Q: The target is a DUF3108 domain-containing protein from Odoribacter, possibly just one domain of it: MKDQMFFIFTILYLTCSAWITDHKAPFCSVDKGTQLLYQIDSEQAERYYFQQTTEKIENTDSLSVIHYTGTLWDKKRTVVIPSFSFTTSCVQKHVNTYLPNFIHIRKNETCQFTGPGFLLPGSLSVGQHLEDGYMTIQQSSLQTRISQKNRVVTAQTRIKVPAGDFICYKIESNLQTTCLGITTRYKISTWYAQGIGIIKSEIYRENKKLIGRQLLLSIKNK

The starting minibinder is: ARFRARFFSIFSRYEKRAKGLSPREYEEFRALVEYFDNMLDSAITGNFSFFNLFFLFWLFEDQLEQVYKFWSRRRRKRRRRGRDFGRRF

Folding the sequences together gives this model.
Amino acid sequence: MKDQMFFIFTILYLTCSAWITDHKAPFCSVDKGTQLLYQIDSEQAERYYFQQTTEKIENTDSLSVIHYTGTLWDKKRTVVIPSFSFTTSCVQKHVNTYLPNFIHIRKNETCQFTGPGFLLPGSLSVGQHLEDGYMTIQQSSLQTRISQKNRVVTAQTRIKVPAGDFICYKIESNLQTTCLGITTRYKISTWYAQGIGIIKSEIYRENKKLIGRQLLLSIKNK
Amino acid sequence: ARFRARFFSIFSRYEKRAKGLSPREYEEFRALVEYFDNMLDSAITGNFSFFNLFFLFWLFEDQLEQVYKFWSRRRRKRRRRGRDFGRRF
Repeated sequence: MKDQMFFIFTILYLTCSAWITDHKAPFCSVDKGTQLLYQIDSEQAERYYFQQTTEKIENTDSLSVIHYTGTLWDKKRTVVIPSFSFTTSCVQKHVNTYLPNFIHIRKNETCQFTGPGFLLPGSLSVGQHLEDGYMTIQQSSLQTRISQKNRVVTAQTRIKVPAGDFICYKIESNLQTTCLGITTRYKISTWYAQGIGIIKSEIYRENKKLIGRQLLLSIKNK
Repeated sequence: ARFRARFFSIFSRYEKRAKGLSPREYEEFRALVEYFDNMLDSAITGNFSFFNLFFLFWLFEDQLEQVYKFWSRRRRKRRRRGRDFGRRF
């Protein structure tokens, strides 16, 4: 295996708030104690703050399950969602951004999520086309299908955000939702850094109206 | 609690727009709002990655608006077909 640039990783880790991109790491946070703080904006100019903390990694064979906790606040620093748990799974550094084949029961209704989800490979290159993906959500006679197509790595670029400077892969895709025969189309751009995850994400309706944005504000280690 | 309160605020806005619906159309609308609320709650419970959570929230909110607009158009067409006064809205 080629040698790691120990010098580069050590200096970046020790000397600046811009955090180290690990070329071999998956595109998610994997170090216990890492806290990511995000700004979340919506179409109605609503602003939220979200913090996720990496709690542990469970490894079995070729599967890693990374456990997180999250907390959401509004712009007035009022808790909107108290601490909740969530996970990401990796197979050979590939990250599934949905957890498919999931059943939930609420108020005597069964809600079923099915489909392959949307896979994020452990290595990306400009011009790469990622596999299409979908998720189906079924409850009673109601079904919603969410699909992504034309998922393309369109750039590798340096991005400056409040958390620092990051070398990111930009992924653009076309997303469509269908419910009751009504289809709505969106364009999504997400900038990923290895070993961290999302640095910035934007979702637009087909008419180019921004409906959602996520921006990394800080990284802290405990 | 606060996340659900925000979602119900959006629902209240659409309920105001829904005042002209027949009782049956209104119950269909409420069933769709409950469906989207259940999908959001299920996504939080299901341990999706956080990108998926906020992505789903905004998609569900936007999908609710598009379904309401579709119903509004369909309701106007039904009224025109059932009543031929020549007047249009």

Where do they meet?

A: Mostly on the target's strands, where greasy residues such as Ile137, Leu175 and Ile182 mix with charged ones such as Glu43, Arg106 and Arg205. The binder mainly presents its second and third helices and their connecting loop. All structures and binding effects here are computed, not measured. Each mutant is compared with the reference, the best design so far.

Q: Consider Y35E/F54L. Does it raise, lower or preserve binding?

A: It lowers predicted binding sharply, leaving no reliable pose. Binder Tyr35 normally hydrogen-bonds to target Ile137 and Thr144, while binder Phe54 rests against target Ile40, Phe50 and Leu72. Both rings go together, so neither alone can be blamed.

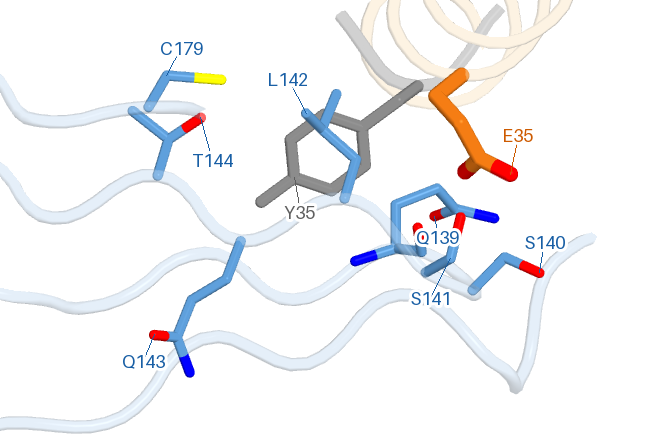
Y35E near target Gln139, Leu142 and Thr144, with the old side chain gray, the new one orange and target residues blue. Here and below, any dashes link polar atoms that lie close in one sampled model; the description keeps to bonds found in a majority of the models.

Q: With F51S/W58E, is binding tightened or loosened?

A: Loosened, the predictions suggest, with no dependable pose. Binder Phe51 and Trp58 cover target Ile198 and Ile40, respectively. Polar replacements give up that cover, and the new glutamate may be repelled by target Glu43.

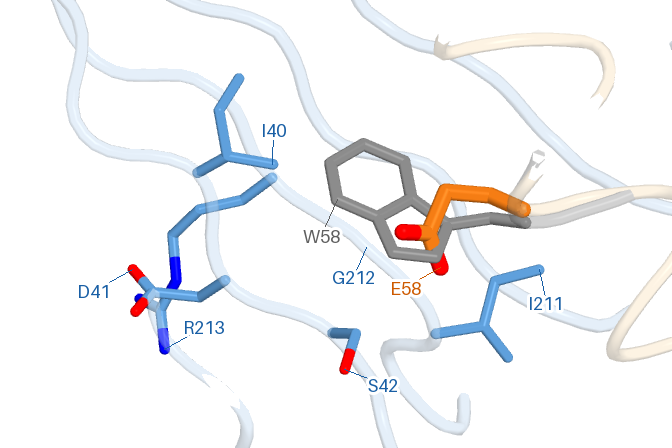
W58E near target Ile40, Ser42 and Arg213.

Q: Would R6E/F60I/E61F hold the target more firmly?

A: No, about as firmly in the model. Binder position 6 loses its hydrogen bond to target Tyr48 but still touches it, position 60 leaves target Ile137, and Phe61 finds no lasting partner. A new hydrogen bond from binder Glu65 to target Gln44 may compensate.

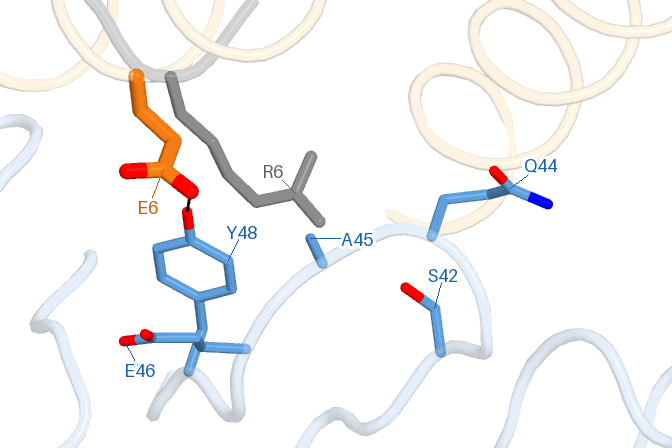
R6E near target Glu46 and Tyr48.

Q: Up, down or flat: binding after N47G/F48I/V67I?

A: Far up, as predicted, making this the reference. Binder Ile67 extends beyond target Ile182 to Cys179 and Leu180, plausibly filling that greasy patch better than valine. In the binder's loop, Gly47 gives up a backbone hydrogen bond to target Thr87, and Ile48 keeps only target Leu99. Glycine may let the loop settle, but the credit is shared.

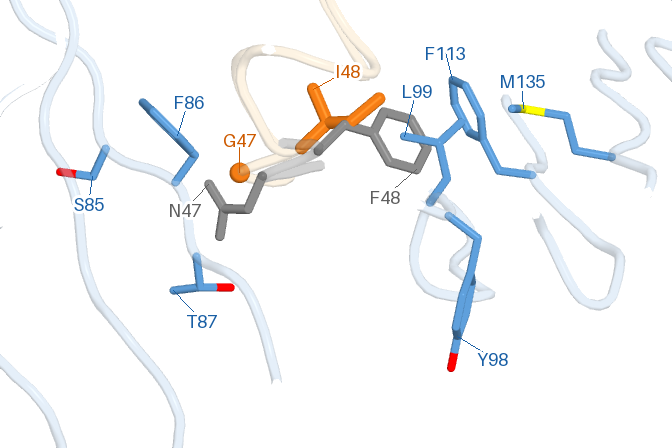
F48I and N47G near target Phe86, Thr87, Leu99 and Phe113.

Q: Consider T45K/Q66A. What happens to binding?

A: It is predicted to fall, and the pose moves. Binder position 45 leaves target His104, its lysine only grazing the similarly charged Arg106. Binder Ala66 lacks glutamine's hold on target Thr184 and Arg205.

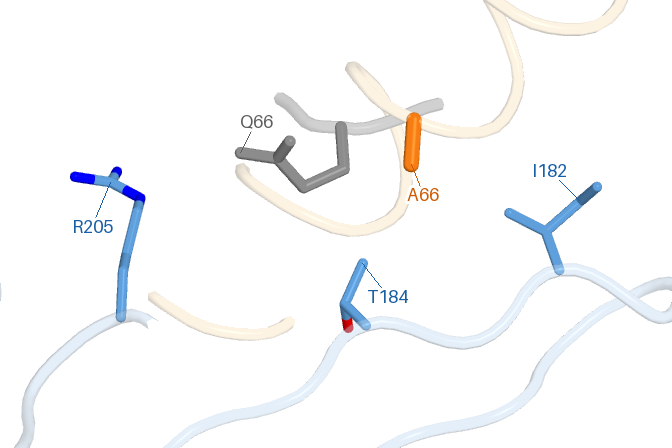
Q66A near target Ile182, Thr184 and Arg205.

Q: With F50G/F54I, tighter or looser?

A: Looser, in the model. Binder Phe50 nestles among target Tyr38, Phe50 and Phe86, a space glycine cannot fill. Binder Ile54 keeps target Ile40 and Phe50 but loses Leu72. The missing loop ring looks the likelier cost.

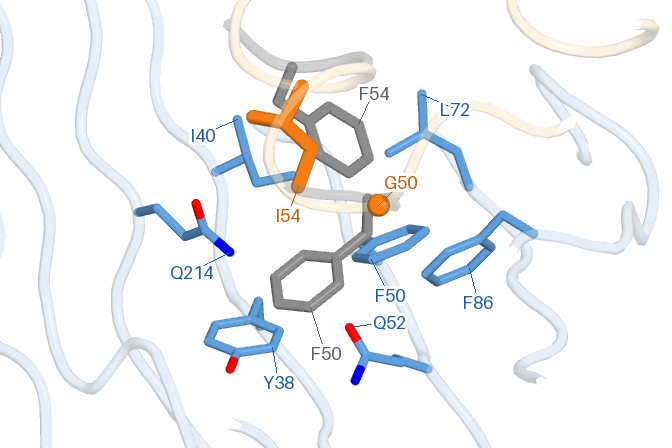
F50G and F54I near target Tyr38, Ile40, Phe50, Leu72 and Phe86.

Q: Would M39E/F55Q/L59E give a firmer grip?

A: No, a far weaker one is predicted, with no trustworthy pose. Binder Met39 lies on target Phe113 and Ile137, Phe55 on target Leu175 and Ile188, and Leu59 on target Ile146 and Leu175. Burying polar or charged groups against such surfaces is probably costly.

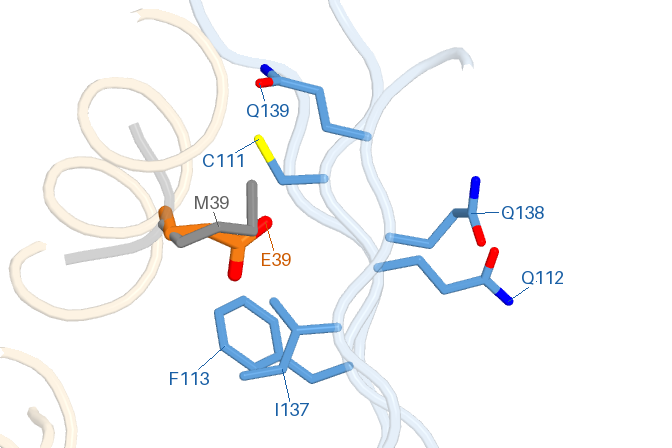
M39E, laid onto the reference pose, near target Cys111, Phe113 and Ile137.

Q: Up, down or flat after F8Y/F70N?

A: Down, by prediction. Binder position 8 has no stable target contact either way. Binder Asn70 still meets target Ile182, but an amide presumably suits that hydrocarbon less well than a ring does.

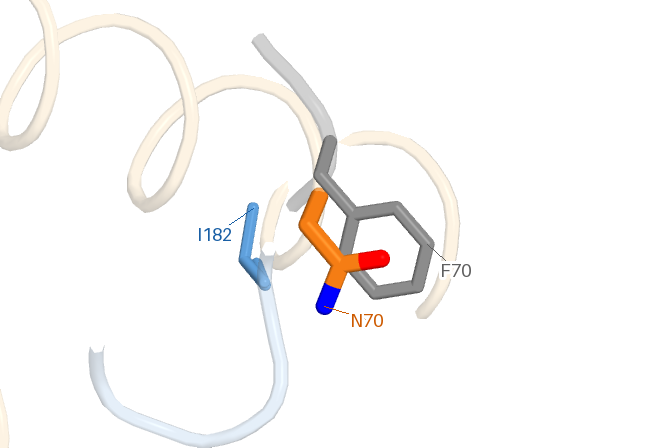
F70N beside target Ile182.

Q: Consider S49L/W58K. Is binding raised, lowered or preserved?

A: Raised, in the model, and this becomes the reference. Binder Leu49 settles against target Phe84 and Phe86, where serine made only glancing contact. Binder Lys58 surrenders tryptophan's broad packing and lies loosely near target Glu43 and Glu46, which should suit it better than the earlier glutamate. The pose shifts, and binder Arg2 pairs with target Asp74.

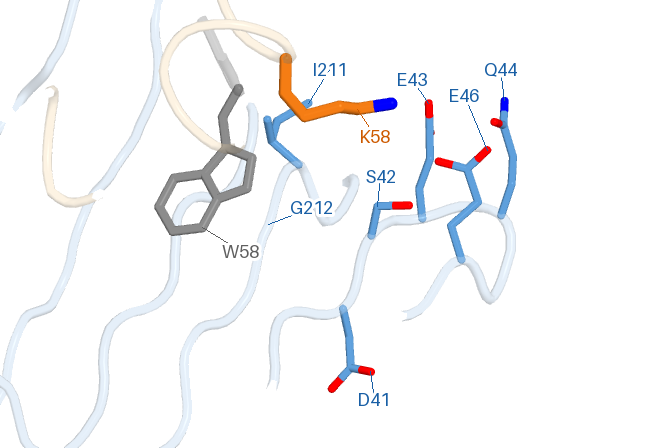
W58K near target Ser42, Glu43, Glu46 and Ile211.

Q: With S9E/Y35F/M39V, is binding tightened or loosened?

A: Seemingly neither, in the prediction. Binder Phe35 loses tyrosine's hydrogen bonds but stays against target Gln139, Leu142 and Thr144. Binder Val39 retains target Phe113 and Ile137, and Glu9 stays off the interface. Preserved packing may be enough here.

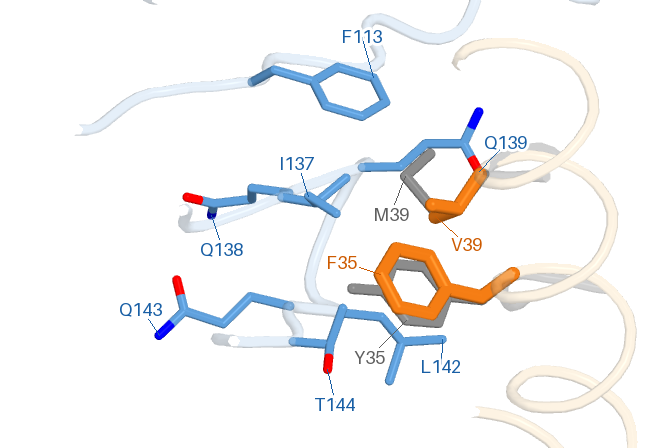
Y35F and M39V near target Phe113, Ile137, Leu142 and Thr144.

Q: Would Y35F/T45K/L56V hold on more firmly?

A: No, much less firmly, as modelled. Binder Phe35 packs widely, but Lys45 again abandons target His104, and Val56 loses a faint touch on target Met135 and Ile146. Since Y35F was just tolerated, suspicion falls on the other substitutions, particularly the lysine.

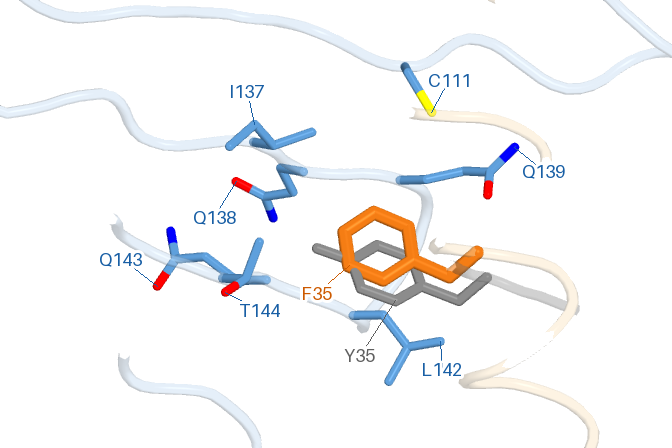
Y35F near target Ile137, Gln139, Leu142 and Thr144.

Q: Up, down or flat after A43V/I67A?

A: Far down, the model says. Binder Ala67 is too short to span target Cys179, Leu180 and Ile182. Binder position 43 loses target Phe113 despite growing, perhaps because branched valine fits that spot poorly.

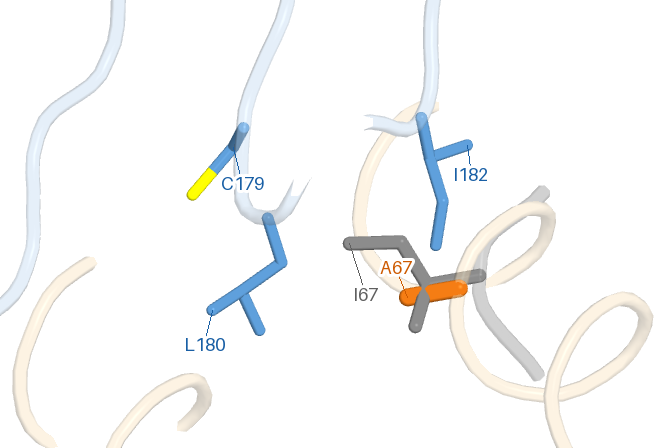
I67A near target Cys179, Leu180 and Ile182.

Q: Consider R6Q/D62Q/I67V. How does binding respond?

A: Predicted binding drops steeply, and no convincing pose emerges. Neutral glutamines cannot reproduce the salt bridges from binder Arg6 to target Glu46 and binder Asp62 to target Arg205. Binder position 67 also returns to the shorter valine.

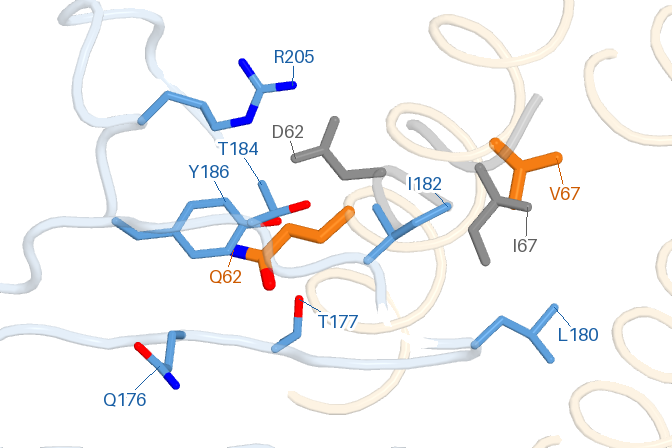
D62Q and I67V, laid onto the reference pose, near target Ile182, Tyr186 and Arg205.

Q: With N38Q/I44V/L49E, tighter or looser?

A: Much looser, by prediction, with a displaced pose. Binder Gln38 keeps the hydrogen bond to target Gln139 but loses Arg106, and binder Val44 leaves target Ile81. Binder Glu49 loses target Phe84 and sets a charge against Phe86, probably a poor match.

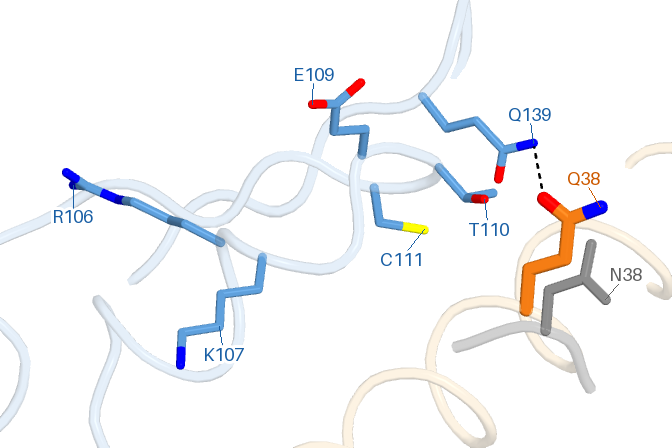
N38Q near target Arg106 and Gln139.

Q: Would G46Y/D62M/W71I bind more firmly?

A: No, far less firmly in the model, with no credible pose. Methionine cannot replace binder Asp62's bonds to target Tyr186 and Arg205. Binder Gly46 and Trp71 only brush target Phe102 and Leu180, though tyrosine might crowd the turn into the binder's loop.

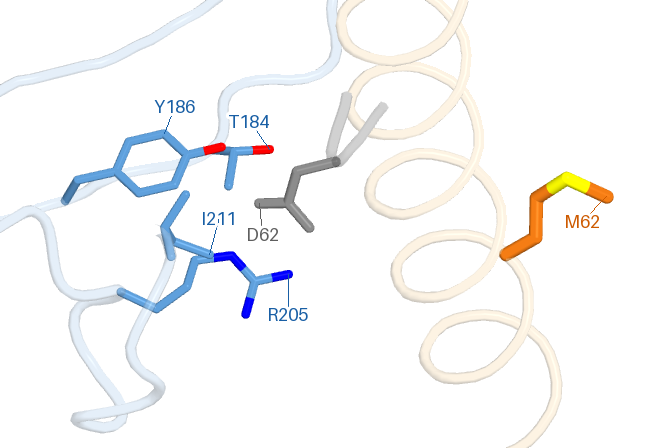
D62M, laid onto the reference pose, near target Tyr186 and Arg205.

Q: Up, down or flat after F55I/L59M?

A: Down, as computed. Binder Ile55 keeps target Ile203 but loses Gly212 and Arg213, while binder Met59 loses target Thr177. Both remain hydrophobic, so shape apparently matters too.

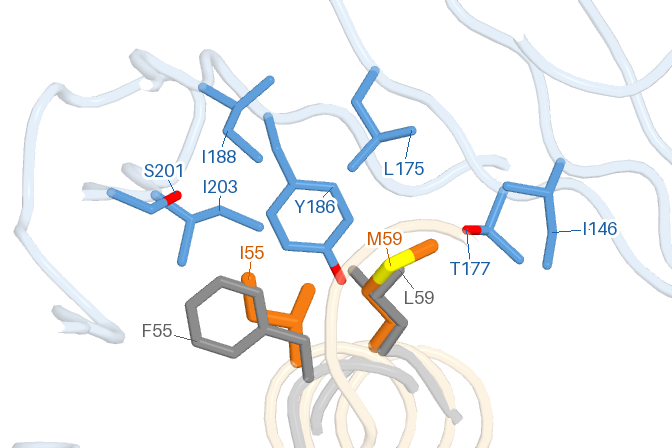
L59M and F55I near target Leu175, Thr177, Tyr186 and Ile203.

Q: Consider Y35D/T45F/F55N. Does it raise, lower or preserve binding?

A: It lowers predicted binding and shifts the pose. Binder Asp35 loses tyrosine's hydrogen bonds and approaches target Glu109, a like charge. Binder Asn55 holds only target Ile203, while binder Phe45 maintains contact with target His104.

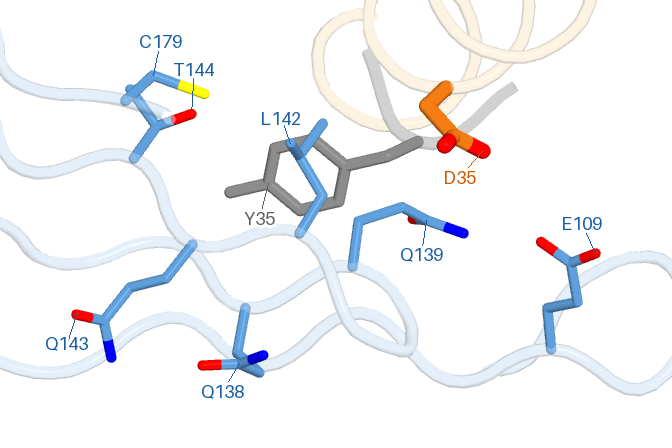
Y35D near target Glu109, Gln139 and Leu142.

Q: With I44V/F54I/Q66A, is binding tightened or loosened?

A: Tightened, by the look of the model, so it becomes the reference. Binder Val44 adds target Phe84 to Ile81, and binder Ile54 trades target Ser42 for Leu72 while keeping Ile40 and Tyr48. Binder Ala66 merely skims target Thr184. Each substitution appeared earlier in a losing mutant, so its effect probably depends on the pose and accompanying changes.

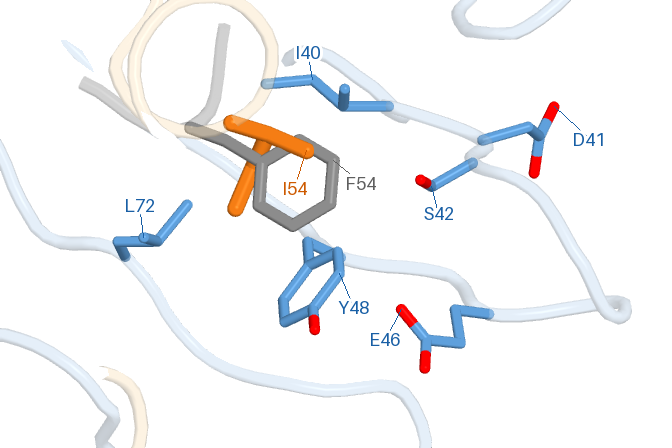
F54I near target Ile40, Tyr48 and Leu72.

Q: Which design is best overall?

A: That last mutant, predicted to bind far better than the start. It combines N47G/F48I/V67I, S49L/W58K and I44V/F54I/Q66A: ARFRARFFSIFSRYEKRAKGLSPREYEEFRALVEYFDNMLDSAVTGGILFFNLIFLFKLFEDQLEAIYKFWSRRRRKRRRRGRDFGRRF

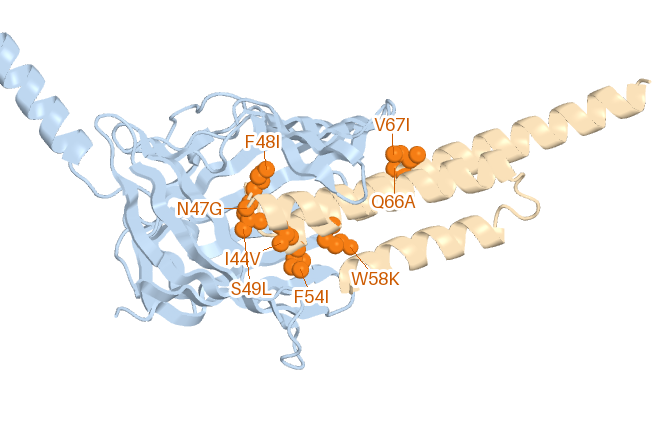
The whole final complex, with the target pale blue, the binder pale orange and side chains that differ from the start as orange spheres.

Q: What does this target want from a binder?

A: The predictions favor well-fitted hydrophobic side chains across its strands, although no substitution is tested alone. On the binder, that means Leu49 against target Phe84 and Phe86, rings at 50, 51 and 55, Ile54 against target Ile40, and Leu59 against target Leu175. Binder Ile67 and Phe70 cover the patch around target Ile182. Binder position 35 suits an aromatic ring, and 39 a nonpolar side chain.

Charges are favored where they have partners: binder Asp62 with target Arg205, Lys58 with target Glu43, and Arg6 with target Glu46. The predictions argue against acids at binder positions 35, 39, 49, 58 and 59, lysine at 45, removing the charge at 62, and shrinking 50, 55 or 67.